Editing a minibinder against a Novosphingopyxis squalene/phytoene synthase family protein

The binder covers a largely hydrophobic helical face, flanked by polar loops, on a squalene/phytoene synthase family protein from Novosphingopyxis. Every structure here is a prediction, and every effect on binding reflects a model's assessment of the interface rather than an experiment.

Target sequence: MTPPDDAKPWEALALTAALPQDRELLDLLLELDRRLARIVDTSSEAMLGQIRLAWWRDVLQSNDPPKGEPLIARIQQAEARIAWAIKPAMQRMVDGWEARLLTPEEPDAFARERGEGLFTGFAGPDAPDGLEAAGRVWSLAEVGQTSADFDMAETRSWPRRLRPLSLLLLAAQSEGRFAGLRLSWHGLTGR

Starting binder, 65 residues: MNYEGLTEREKRIVDVMRELAEQTRGSNSPTLRLRAASYIALIAKYYGSEKIREIAEELIDEVLS

Structure prediction before any mutation:
């Protein structure tokens, strides 16, 4: 049974903004993030949540992962095509969500491991200065934690390939019903 | 598997054990199979009613077969 689609509208916008060759990688990172978030959000028992996250870590580290999981099969195919290692970034995302499960009152590890992991996993060798800081701010803002805003002007110098990340960041910082209007403008102009 | 007589908490526990077992289906990795079986055993040890342990034993047998 396919789980319910809980992708947010701004994630669909970010995918549309991605260059065609990057769309699969972005979708994989966002889908993994949603799966890990669901584990944390639905686990009433911390130990069960930890075990489910540890299983994802084991699968991501495996040289011969299960064949029957569509997300894993897609990750394997992407790894064969992409010039940089994406599984280490995905393992960092697992570590970040584990930190949120176990110590939700201390968000820095979540911001660092989940946020930097997703952003650098997508950017690979194109990671500009400030990308990791942008990832940390994205991660905190996306779950409603207070942080200093990232200056969106800095993203003007980012390669076009990274427009999806600046859209995700803008959406997270903008919170509420007006995010859609700013996201559409940014997607068109890069501003 | 028969969920009859399980509390809502026990159903969630069984669902996690089943997910682990299902995800090993078709894997040729002895390491992943052993780790999944180990996690199922750990769940049963920590949370186990007699029914939970019985279900865990069946799933472990499936995973390691």

The target's helical face presents M47, L48, I51, A54 and W55, edged by R52 and D58. S44 and E45 lie at one end, and a loop including D64 to E69 at the other. The binder lays its first two helices across this surface. Each step edits the parent, the best binder so far.

The first step is L42N, in the binder's second helix, where leucine packs against target M47. The modelled interface is essentially unchanged, and the parent stays. Asparagine only grazes M47, suggesting that this hydrophobic contact is dispensable.

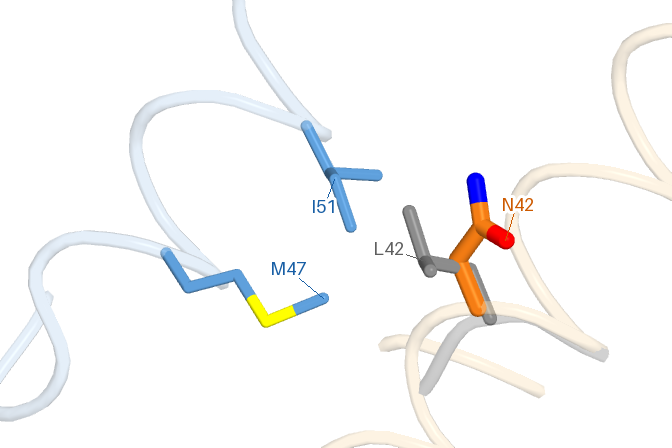
L42N near target M47 and I51, with the old side chain gray, the new one orange and target residues blue. The close-ups each come from a single predicted structure, whose polar contacts are dashed; the description keeps to bonds found in a majority of the models.

R12E/L42Q changes that leucine again, along with a first-helix arginine that hydrogen-bonds to target S44. The pair is computed to be favorable and becomes the parent. E12 hydrogen-bonds to both the side chain and backbone of S44 and rests on target L48, while Q42 skims target M47 and I51. A carboxylate is well suited to accepting such bonds, though this step alone cannot divide the credit.

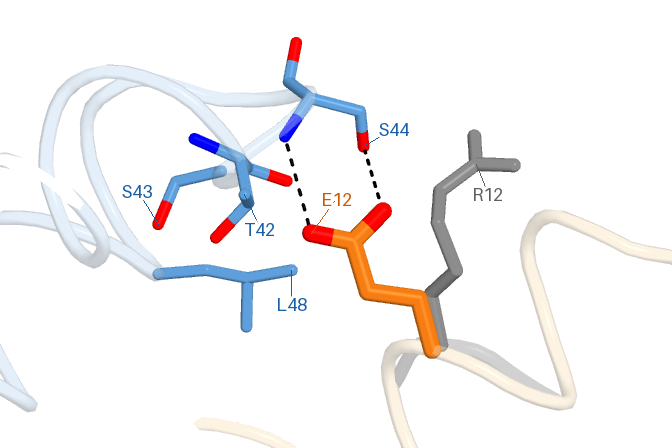
R12E beside target T42, S43, S44 and L48.

Q42V replaces the glutamine that skims target M47 and I51. The modelled interface deteriorates, so Q42 stays. Valine makes the same faint contacts, which leaves the loss unexplained, although its branched side chain is generally less comfortable in a helix.

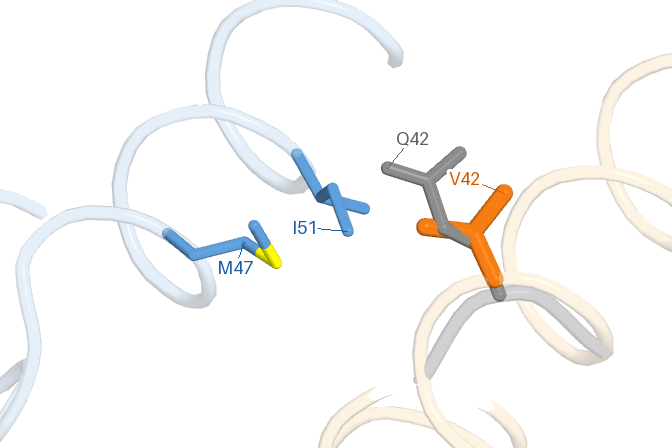
Q42V near target M47 and I51.

Q42M puts a flexible hydrophobic chain in place of the same lightly engaged glutamine. This variant is less likely to bind, by the model, and is dropped. Methionine does pack against target M47, so closer contact here evidently need not help.

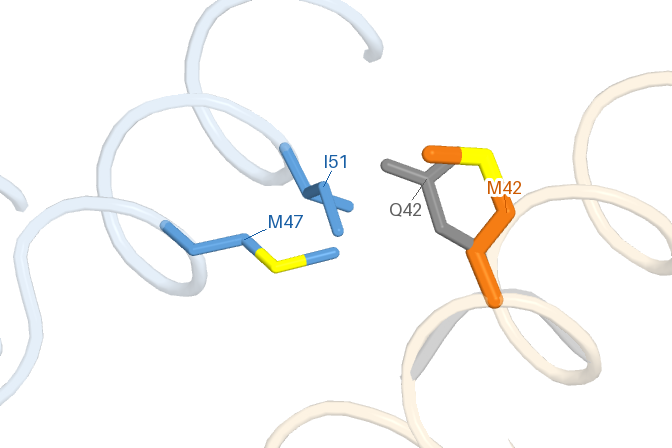
Q42M near target M47 and I51.

In R9K/Y47F, the first-helix arginine has a salt bridge to target E45, and the second-helix tyrosine hydrogen-bonds to E45 while touching it, M47 and L48. Together the edits are predicted to stabilize the complex, and both are kept. K9 preserves the salt bridge and packs against E45, while F47 lies on E45 and L48. The tyrosine hydroxyl appears expendable, but either edit could supply the gain.

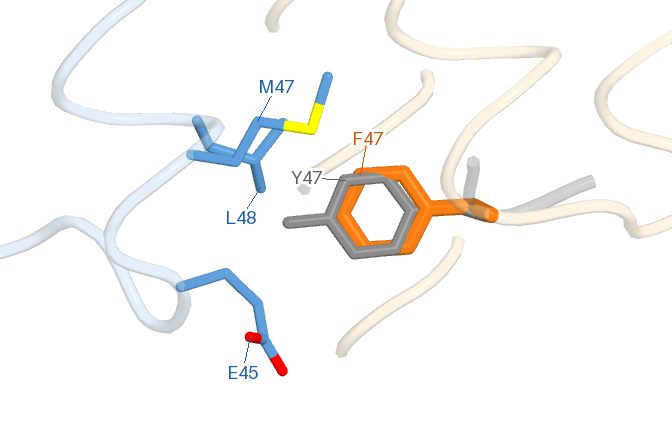
Y47F among target E45, M47 and L48.

L34G removes a second-helix side chain with no lasting target contact. The modelled interface improves, and G34 joins the parent. Glycine makes no steady contact either; elsewhere, binder F47 picks up target M47 and binder Y39 loses its packing on target D58. These shifts do not explain the gain, especially as glycine usually weakens helices.

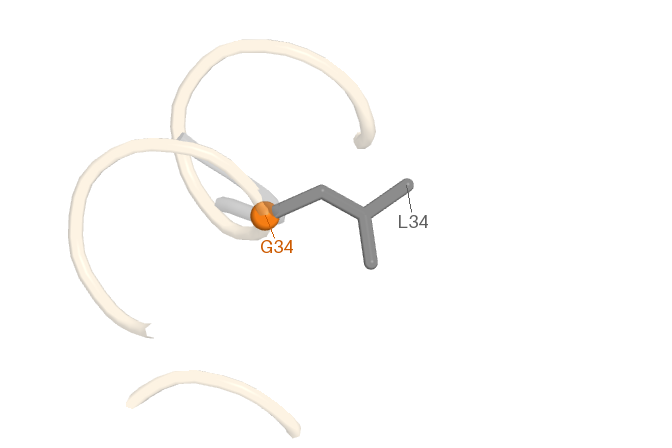
L34G, with no target residue close enough to be drawn.

Q23H/T24I alters the end of the first helix, where both residues lean on target W55 and the glutamine also hydrogen-bonds to it. The pair is computed to be neutral and is set aside. H23 keeps the W55 contacts and adds bonds to target E69 and the G68 backbone, while I24 still touches W55. Extra hydrogen bonds may merely repay the cost of displacing water.

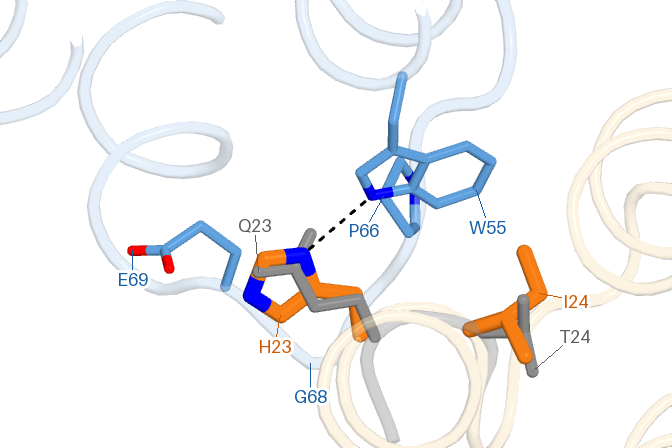
Q23H/T24I beside target W55, P66, G68 and E69.

L32W/Y39W enlarges two second-helix residues. The leucine sits among target W55, D58, V59, S62, P65 and P66; the tyrosine covers target I51, A54 and W55 and hydrogen-bonds to D58. The pair is predicted to destabilize the complex severely and is discarded. W32 gains a bond to the target D64 backbone, but neither tryptophan packs on W55, and D58 loses both the tyrosine bond and its salt bridge with binder R35. Added bulk probably disrupts the central fit, though neither edit can be singled out.

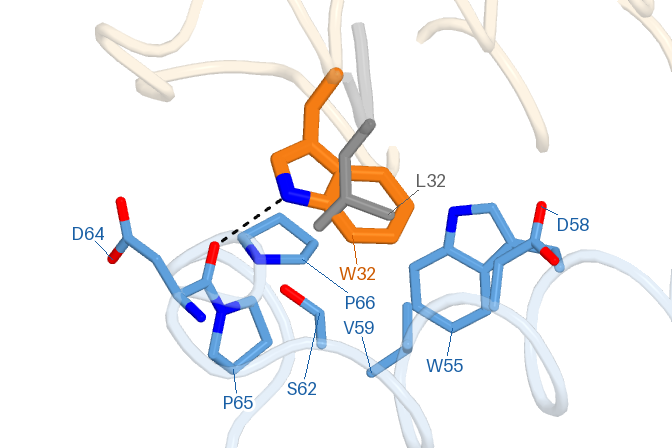
L32W among target W55, D58, V59, S62, D64, P65 and P66.

E12R restores arginine where glutamate grips the side chain and backbone of target S44 and touches L48. The reversal is computed to be unfavorable, and E12 remains. Arginine only brushes S44, supporting the idea that glutamate contributed to the earlier paired gain.

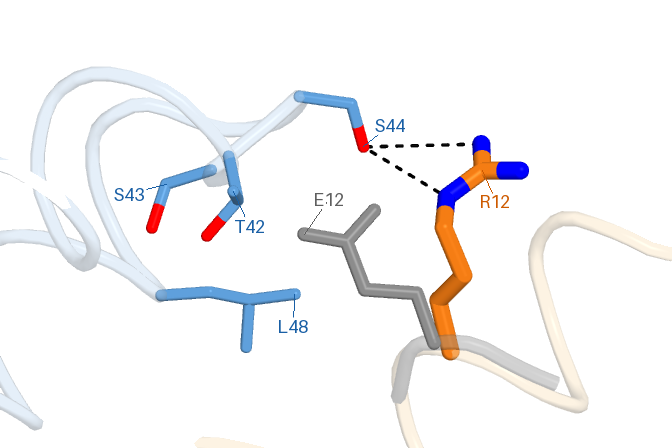
E12R beside target T42, S43, S44 and L48.

E12N tries a shorter, uncharged residue in place of the glutamate on target S44 and L48. By the model, binding becomes less likely, and the parent is retained. Asparagine still hydrogen-bonds to S44 but misses its backbone and L48. Reach, charge or both may matter.

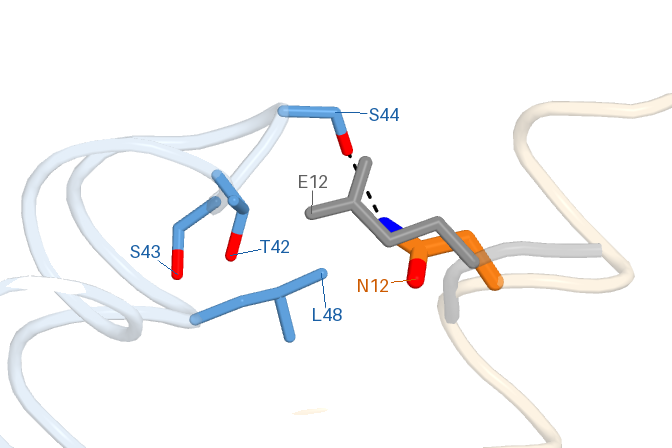
E12N beside target T42, S43, S44 and L48.

T24I/F47L edits the threonine against target W55 and the phenylalanine against target E45, M47 and L48. The modelled interface holds level, and neither edit is adopted. Both replacements keep the same partners, suggesting that binder position 47 can do without an aromatic ring.

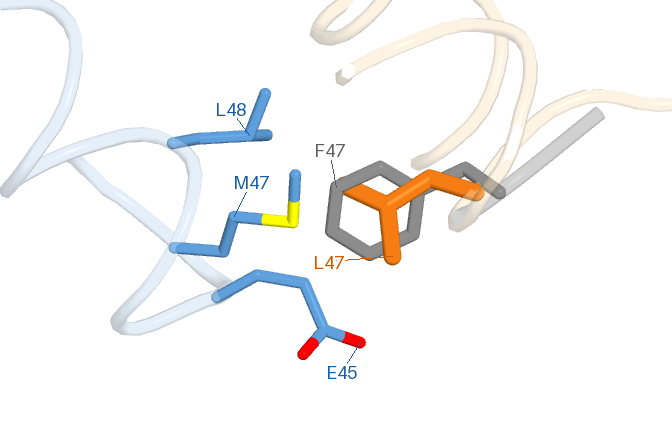
F47L among target E45, M47 and L48.

Y46H exchanges a second-helix tyrosine that rests on target M47. Predicted stability hardly moves, so Y46 stays. Histidine also rests on M47, and a smaller ring seems sufficient.

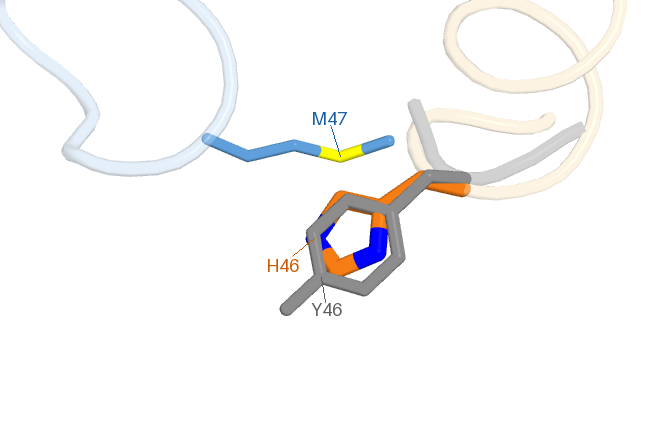
Y46H against target M47.

E12I substitutes a hydrophobic residue for the glutamate bonded to target S44 and touching L48. It is predicted to destabilize the complex and is not kept. Isoleucine cannot hydrogen-bond through its side chain and scarcely reaches L48. New bonds from the binder's loop to target D64 apparently fail to compensate.

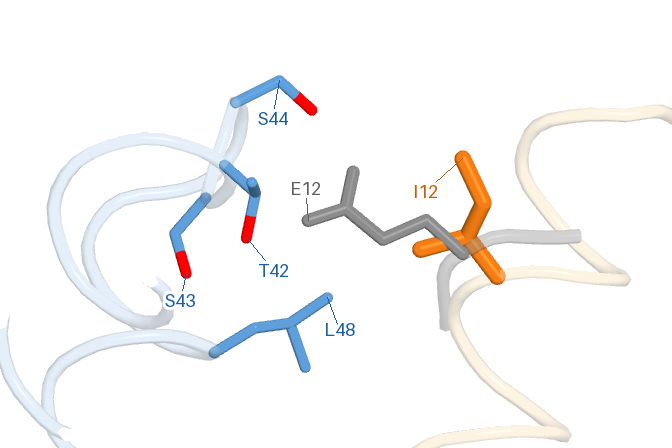
E12I beside target T42, S43, S44 and L48.

A36T enlarges a second-helix alanine lying against target W55. The complex is more likely to form, by the model, and this variant becomes the parent. Threonine keeps the packing and adds a hydrogen bond to W55. Nearby, binder T24 trades packing for a bond to W55 as binder Q23 loses its own, and the backbones of binder Q23 and R25 pair with target E69 and K67. A small polar group may suit the partly polar tryptophan, though the rearrangement could also contribute.

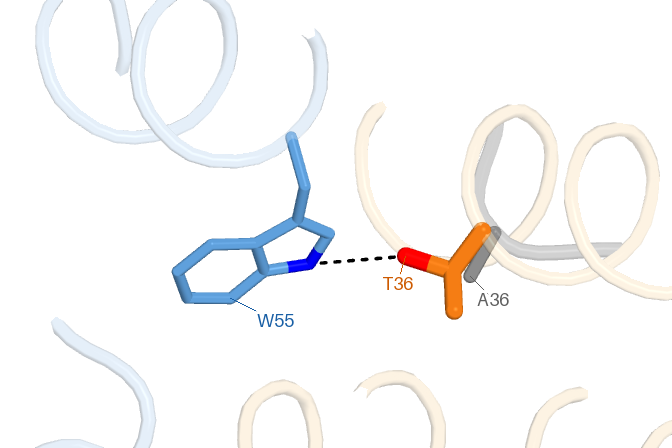
A36T against target W55.

E12D shortens the glutamate on target S44 and L48 while preserving its charge. The edit is computed to make little difference, and E12 stays. Aspartate bonds to S44 but, like asparagine, misses its backbone and L48. Since aspartate is tolerated and asparagine is not, negative charge probably matters more than reach.

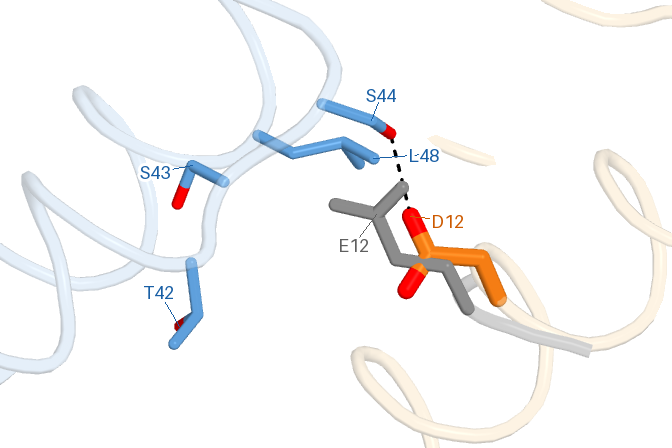
E12D beside target T42, S43, S44 and L48.

S27H/Y39Q changes a loop serine that bonds to target D64 and touches P66, and the tyrosine spanning target I51, A54, W55 and D58. The modelled interface deteriorates, and the parent stands. H27 still contacts D64 and P66, but Q39 retains only I51. Binder N28 and S29 lose their backbone bonds to D64, and binder L32 leaves W55. Either the missing ring or the disturbed loop could be responsible.

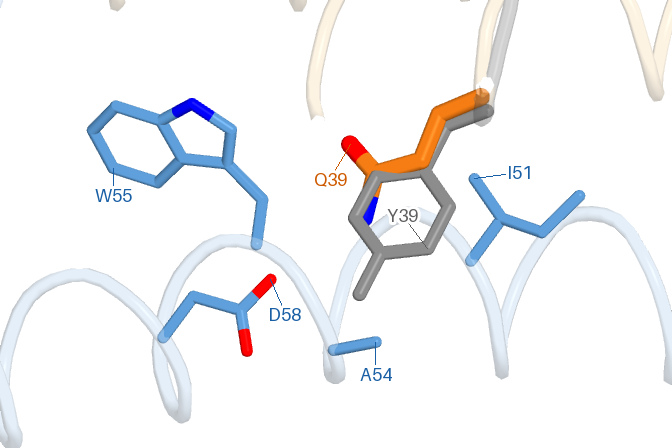
Y39Q near target I51, A54, W55 and D58.

The best design carries R9K/R12E/L34G/A36T/L42Q/Y47F. It has a confidently modelled interface and is predicted to be far more likely to bind than the start.

Final binder: MNYEGLTEKEKEIVDVMRELAEQTRGSNSPTLRGRTASYIAQIAKYFGSEKIREIAEELIDEVLS

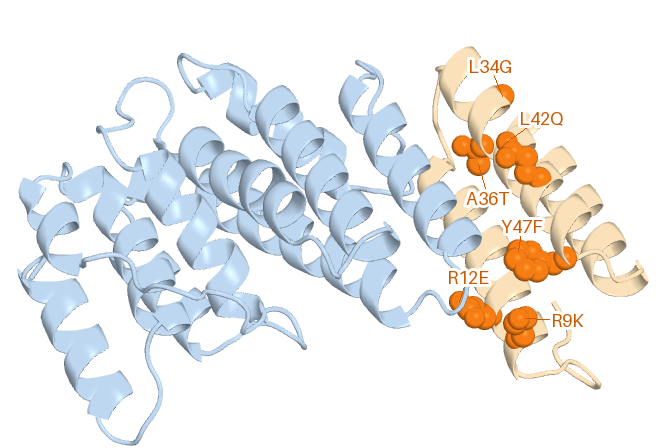
The final complex, with the target pale blue, the binder pale orange and side chains that differ from the start as orange spheres.

The predictions favor a binder that surrounds target W55 with L20, L32, T36 and Y39, the threonine adding a hydrogen bond and the tyrosine also bonding to target D58. Binder I43 covers target L48 and I51, position 46 accepts tyrosine or histidine against target M47, and position 47 appears to accept phenylalanine or leucine. Around this core, the model favors an acid at binder position 12 facing target S44. The best design also pairs K9, E19 and R35 with target E45, R52 and D58, and lays its loop along target D64 to G68, although the individual value of these contacts is untested.

The predictions prefer glutamine to valine or methionine at binder position 42 and, for unclear reasons, glycine to leucine at 34. They argue against arginine, asparagine or isoleucine at 12, against tryptophans at 32 and 39 together, and against pairing histidine at 27 with glutamine at 39.